Biochemist: The target is the Actinomycetes Cys-tRNA(Pro) deacylase YbaK/EbsC: MTDQQPSNPALDALAASGLDYRIVRHGRVNSLEEAAKARGVEPGRIVKSMVVKTGDTYGLVLVPGLRKISWPKFRAALGVNKAAMPQADEARELTGFERGTITPFGTKTKLPVIADSHIGPGEVSIGAGEHGVTALLDAQAMFDYLGARVIDVTDEE

The starting nanobody, numbered sequentially: DVQLVESGGGLVQAGGSLRLSCAASGFAFFFSVMYWGRQAPGKGREWVSGIDSNGRTTAYASSVKGRFTISRDNAKNTLYLQMNNLKPEDTALYYCVKVPSFELIENPLPIEDDYWGQGTQVTVSS

Co-folded model of the target and the binder:
Amino acid sequence: MTDQQPSNPALDALAASGLDYRIVRHGRVNSLEEAAKARGVEPGRIVKSMVVKTGDTYGLVLVPGLRKISWPKFRAALGVNKAAMPQADEARELTGFERGTITPFGTKTKLPVIADSHIGPGEVSIGAGEHGVTALLDAQAMFDYLGARVIDVTDEE
Amino acid sequence: DVQLVESGGGLVQAGGSLRLSCAASGFAFFFSVMYWGRQAPGKGREWVSGIDSNGRTTAYASSVKGRFTISRDNAKNTLYLQMNNLKPEDTALYYCVKVPSFELIENPLPIEDDYWGQGTQVTVSS
Repeated sequence: MTDQQPSNPALDALAASGLDYRIVRHGRVNSLEEAAKARGVEPGRIVKSMVVKTGDTYGLVLVPGLRKISWPKFRAALGVNKAAMPQADEARELTGFERGTITPFGTKTKLPVIADSHIGPGEVSIGAGEHGVTALLDAQAMFDYLGARVIDVTDEE
Repeated sequence: DVQLVESGGGLVQAGGSLRLSCAASGFAFFFSVMYWGRQAPGKGREWVSGIDSNGRTTAYASSVKGRFTISRDNAKNTLYLQMNNLKPEDTALYYCVKVPSFELIENPLPIEDDYWGQGTQVTVSS
């Protein structure tokens, strides 16, 4: 008997990680507040994954809800003169995930991870490679698994 | 302006040890895979060791495995190579090499397109 469920590399990576997590599935949401309610978390516990390009290299930055990347802080922390988000097509090609579904788990290309220091301890929600599919897990356990470097790289929105 | 400045080379007797350092600037060191390479007199360049961006995965050429240890300090933007039990055949100019963050740690083939430092000389006498 064959299980013919579609492959989701983010869910496969989570299952292989040994982390404690649970999956929350929800319908379409149109705001951070709606996502927070659907996931059962505070808005600031929703972690967004953003691809960043600097020179000929790329990384992922984990950013909590209610905050945005501070490009001056990011450039200073990494010692670079320029940094930006790549175009959506470039991010998709690197990660294998559509815009709005990007996650550090199961990316097509292994990417270094920076976690914003304002995320803090406790449970967070992070995307799982599909719209309306999220994982809830402990932030510090996730950072340790990913080898994330924790740096202050955001400002309040 | 990518800069890679190697240091720590010198003359050492066989069986001895040296620790090489590479100070990196002008790029996001944390985003980059790094190599050590070497070139002995009259020979081509040789990949010696590689390390991923967070330092958790390392690889070594068979000729140095068990004797050399690669490491990095991402807070100081510095790459290291601890060389123990040195042999005369380890005599070479040792280079720090920046590679794109997506390269395999054990990928010697595209080494000529990567940024190389000027090197630090290691000479092992018998």

Structural biologist: Nothing here is measured; all structures and effects on binding are computed.

Biochemist: True or false: aspartate in place of the binder's Arg56, with tryptophan in place of Phe102, strengthens predicted binding.

Structural biologist: Arg56, in CDR2, hydrogen-bonds to the backbone of target Asp144 and Tyr145; Phe102, in CDR3, rests against target Tyr58, Leu94 and Thr109. False; predicted binding gets far weaker, with no reliable placement. Aspartate cannot donate those hydrogen bonds, but either mutation could be responsible.

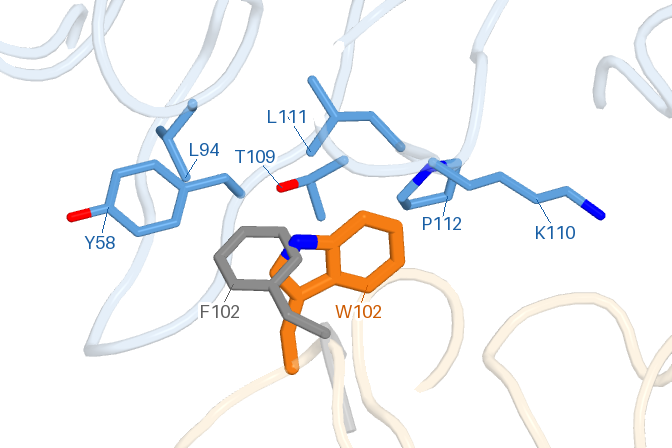
Tryptophan in place of Phe102 near target Tyr58, Leu94 and Thr109, with the old side chain gray, the new orange and the target blue. Only one of the repeated predictions is pictured each time, with dashes for its possible hydrogen bonds; the text counts only contacts that most of the models share.

Biochemist: Serine in place of Phe27 and glycine in place of Phe31: predicted gain, loss or wash?

Structural biologist: Both are in CDR1. Phe27 grazes target Leu78 and Val80, while Phe31 nestles among target Thr54, Thr57, Tyr58, Gly59, Phe74, Leu78, Pro112 and Ile114. A large predicted loss, without convincing docking. Glycine would empty that largely hydrophobic pocket, though the serine may also matter.

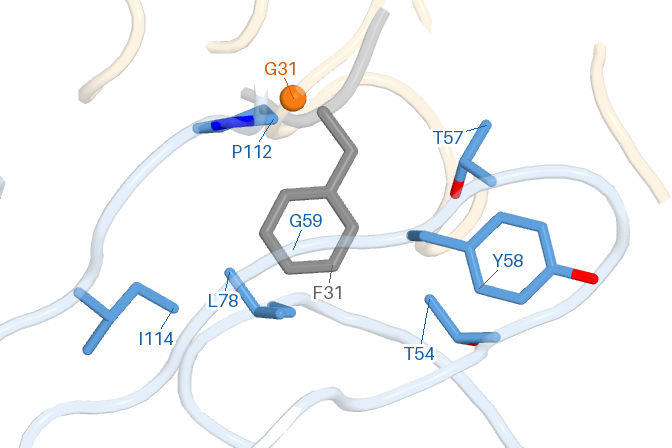
Glycine in place of Phe31, overlaid on the earlier pose, near target Tyr58, Leu78 and Ile114.

Biochemist: Does aspartate in place of Phe27, with asparagine in place of Arg56, make a weaker predicted binder?

Structural biologist: That swaps the ring skimming target Leu78 and Val80, and the arginine bonded to the target's backbone. Yes, much weaker in the model, with no trustworthy pose. Charge beside hydrophobic residues could hurt, as could asparagine's shorter reach.

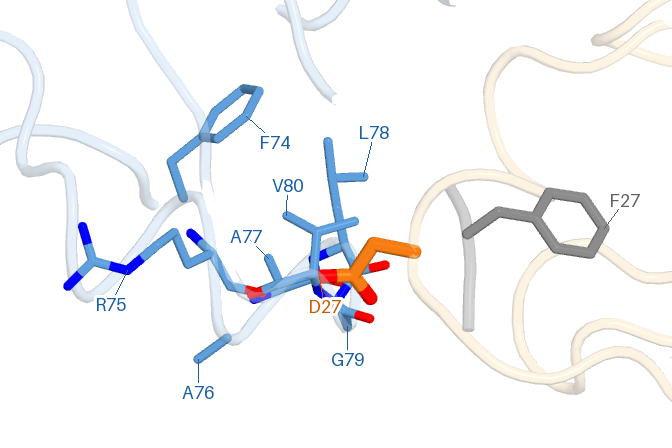
Aspartate in place of Phe27, overlaid on the earlier pose, near target Leu78 and Val80.

Biochemist: True or false: with only glutamate in place of Arg56, predicted binding falls below the incumbent's.

Structural biologist: The incumbent is still the starting design, its arginine bonded to target Asp144 and Tyr145. True, it is predicted to bind less well. Glutamate forms a salt bridge with target Lys110, and binder Phe30 picks up target Val113. Apparently these do not compensate for losing hold of the helix end around target Tyr145.

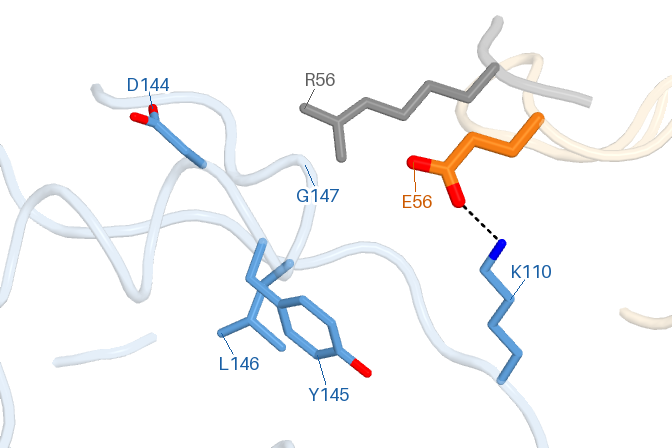
Glutamate in place of Arg56 near target Lys110, Asp144 and Tyr145.

Biochemist: Suppose we put tryptophan in place of Arg56 and alanine in place of Asp114. A predicted upgrade?

Structural biologist: Arg56 has those same backbone bonds; Asp114, in CDR3, has no stable contact. Yes, a predicted upgrade, and our new incumbent. Tryptophan lies against target Tyr145, Leu146 and Gly147, and binder Phe30 gains target Val113. A broad ring plausibly holds this helix end through packing, though the alanine, also without steady contacts, could contribute.

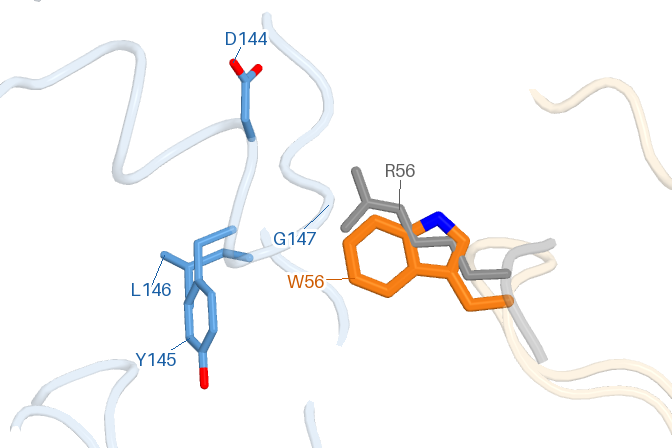
Tryptophan in place of Arg56 beside target Tyr145, Leu146 and Gly147.

Biochemist: Is predicted binding worse or better with aspartate in place of Gly26 and valine in place of Pro100?

Structural biologist: Gly26, in CDR1, brushes target Gly79, and Pro100, in CDR3, brushes target Asp56. Worse, most likely. The aspartate still only brushes Gly79; valine packs against target Asp56, but binder Ser101 loses target Thr57. Replacing glycine or proline alters backbone flexibility, so either loop may have shifted.

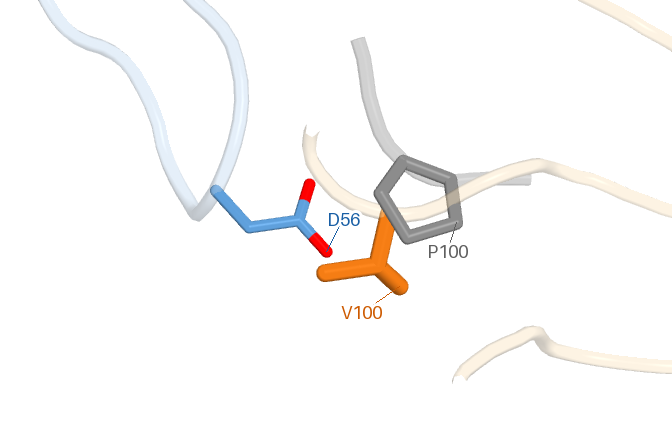
Valine in place of Pro100 beside target Asp56.

Biochemist: True or false: leucine in place of both Ala28 and Ser101 strengthens predicted binding.

Structural biologist: Ala28, in CDR1, sits against target Leu78, and Ser101, in CDR3, against target Thr57. False; predicted binding is far weaker, and the placement uncertain. Both small residues already reach the target, so leucine may crowd either site.

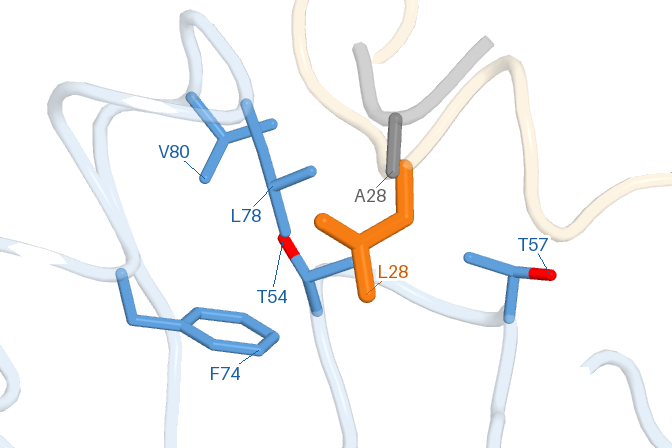
Leucine in place of Ala28 near target Phe74, Leu78 and Val80.

Biochemist: Quick check on isoleucine in place of Phe31, alone: predicted gain, loss or wash?

Structural biologist: Phe31 occupies the pocket lined by target Tyr58, Phe74, Leu78 and Ile114. A heavy predicted loss, with no dependable pose. Isoleucine is hydrophobic too, so the pocket probably needs the shape and reach of the flat phenyl ring.

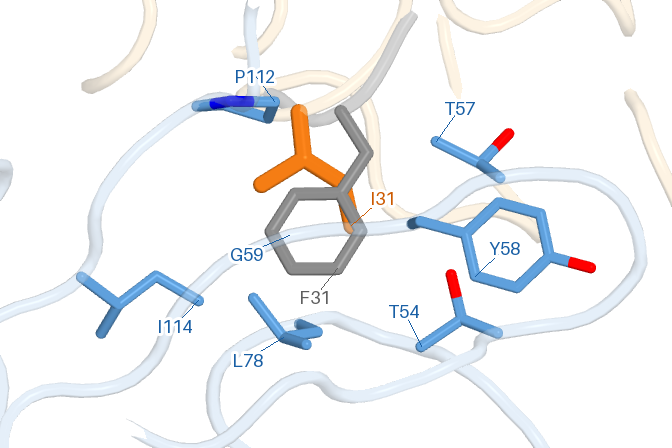
Isoleucine in place of Phe31 near target Tyr58, Leu78 and Ile114.

Biochemist: Does aspartate in place of Phe27, by itself, weaken predicted binding?

Structural biologist: In the incumbent, Phe27 only skims target Leu78, Gly79 and Val80. Yes, a far weaker predicted binder, which never docks convincingly. Such light contacts hardly explain that; perhaps the ring supports CDR1's shape, or charge is poorly tolerated here. This mutation could also account for the earlier result with asparagine at binder position 56.

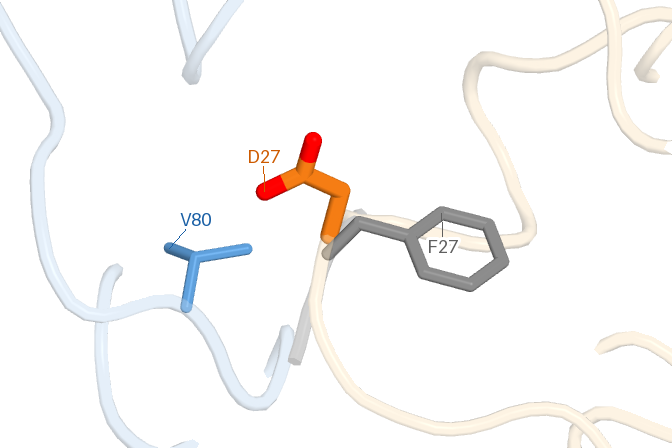
Aspartate in place of Phe27 near target Val80.

Biochemist: True or false: with tyrosine in place of Phe30 and leucine in place of Phe31, predicted binding trails the incumbent's.

Structural biologist: Phe30 covers target Pro112, Val113, Ile114 and Arg149, next to Phe31's pocket. True, it binds much less well in the model, with no settled orientation. Leucine may fill the pocket poorly, and the tyrosine cannot be judged separately.

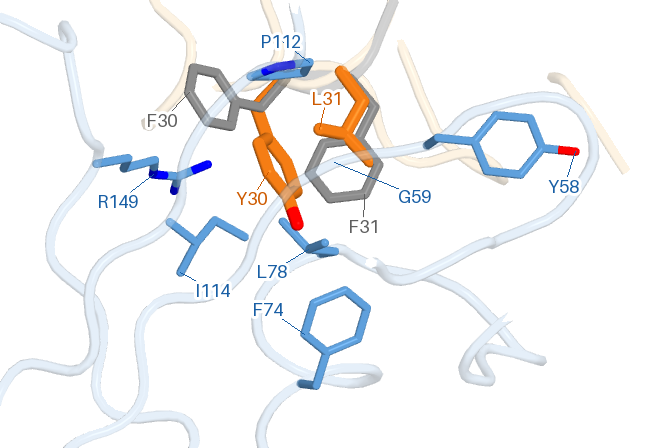
Tyrosine in place of Phe30 and leucine in place of Phe31, overlaid on the earlier pose, near target Phe74, Ile114 and Arg149.

Biochemist: Would threonine in place of Gly26, with tryptophan in place of Phe31, be a predicted upgrade?

Structural biologist: Gly26 has only its glancing contact with target Gly79, whereas Phe31 is surrounded by pocket residues. No, a steep predicted downgrade, lacking a credible pose. Tryptophan may be too bulky, or threonine may strain the loop.

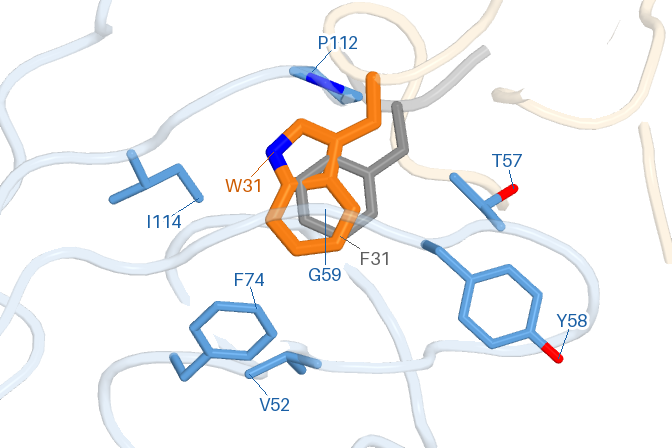
Tryptophan in place of Phe31 near target Val52, Phe74 and Ile114.

Biochemist: Worse or better predicted binding with histidine in place of Phe31 and glutamine in place of Asn54?

Structural biologist: Phe31 fills its pocket; Asn54, in CDR2, lightly touches target Lys110, Leu146 and Gly147. Much worse, most likely, and no clear complex emerges. Histidine is flat but smaller and more polar, probably a poor match for hydrophobic walls. The glutamine's share is unknown.

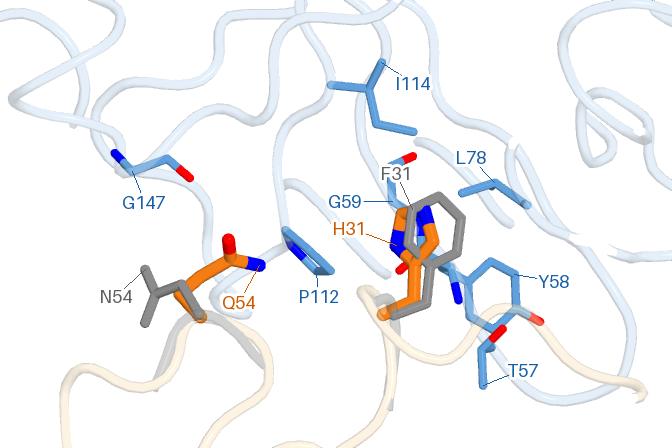
Histidine in place of Phe31 and glutamine in place of Asn54, overlaid on the earlier pose, near target Tyr58, Ile114 and Gly147.

Biochemist: True or false: glutamine in place of Phe102, with proline in place of the binder's Glu112, strengthens predicted binding.

Structural biologist: Phe102 leans on target Tyr58, Leu94 and Thr109; Glu112, also in CDR3, has no lasting contact. True, predicted binding improves, and this becomes the incumbent. Neither new residue touches the target steadily, so contacts don't explain it. Proline might stiffen the loop, but the two effects cannot be separated.

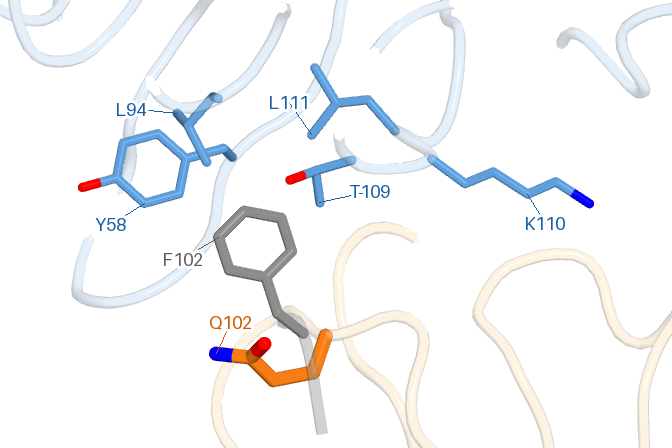
Glutamine in place of Phe102 near target Tyr58, Leu94 and Thr109.

Biochemist: Arginine in place of the binder's Pro110: predicted gain, loss or wash?

Structural biologist: This CDR3 proline makes no persistent target contact. A predicted gain, so the mutant takes over as incumbent. Arginine makes none either, but binder Phe31 now also reaches target Val52. The effect may be indirect, with an altered CDR3 letting the ring seat better.

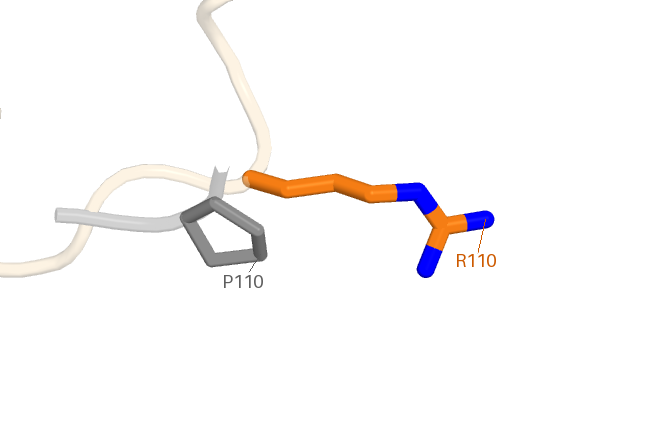
Arginine in place of Pro110, with no target residue close enough to draw.

Biochemist: Is the binder predicted to weaken with isoleucine in place of Ala28 and leucine in place of Phe31?

Structural biologist: Ala28 meets target Leu78, and Phe31's pocket now includes target Val52. Yes, far weaker by prediction, with no assured placement. Crowding at 28, poor filling at 31, or both could explain it.

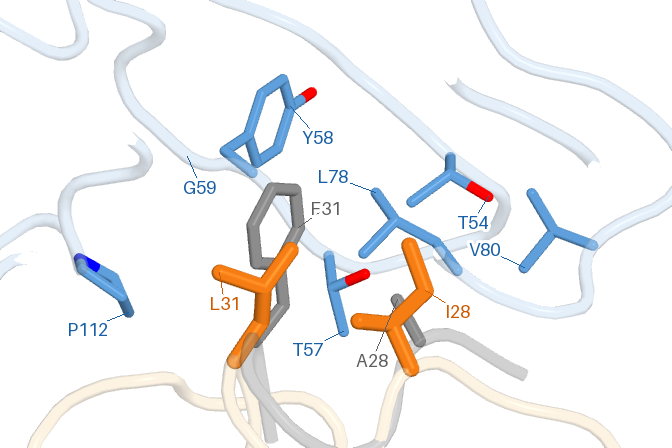
Isoleucine in place of Ala28 and leucine in place of Phe31 near target Tyr58, Leu78 and Val80.

Biochemist: Which design comes out best?

Structural biologist: The one carrying Trp56, Gln102, Arg110, Pro112 and Ala114, predicted to bind far better than the start, with a confidently modelled interface: DVQLVESGGGLVQAGGSLRLSCAASGFAFFFSVMYWGRQAPGKGREWVSGIDSNGWTTAYASSVKGRFTISRDNAKNTLYLQMNNLKPEDTALYYCVKVPSQELIENPLRIPDAYWGQGTQVTVSS

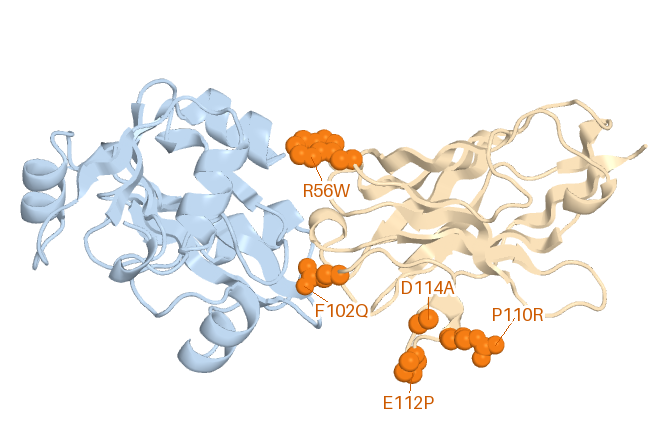
The final complex, target pale blue and binder pale orange, with side chains that differ from the start as orange spheres.

Biochemist: So what does this target want from a binder?

Structural biologist: Above all, the predictions favor phenylalanine at binder position 31, in the pocket around target Val52, Phe74, Leu78 and Ile114. Every mutant replacing it fares far worse, though only isoleucine appears alone. Beside it, they favor keeping Phe30 against target Pro112 and Ile114, a small residue at 28, and Phe27 despite its light contacts.

At binder position 56, the best design lays a broad aromatic ring over target Tyr145 to Gly147. Around the edges, binder Lys98 forms a salt bridge with target Asp56, Ser53 meets target Pro112, and framework Asn74 holds target Arg149. Binder position 102 needs no ring: in the final model, glutamine packs against target Thr57 and Tyr58 and hydrogen-bonds to the latter's backbone. Arginine at binder position 110 is favored without any steady contact.

The predictions argue against acidic residues at binder positions 27 and 56, against treating hydrophobic side chains as interchangeable at 31 and, less certainly, against added bulk at 28.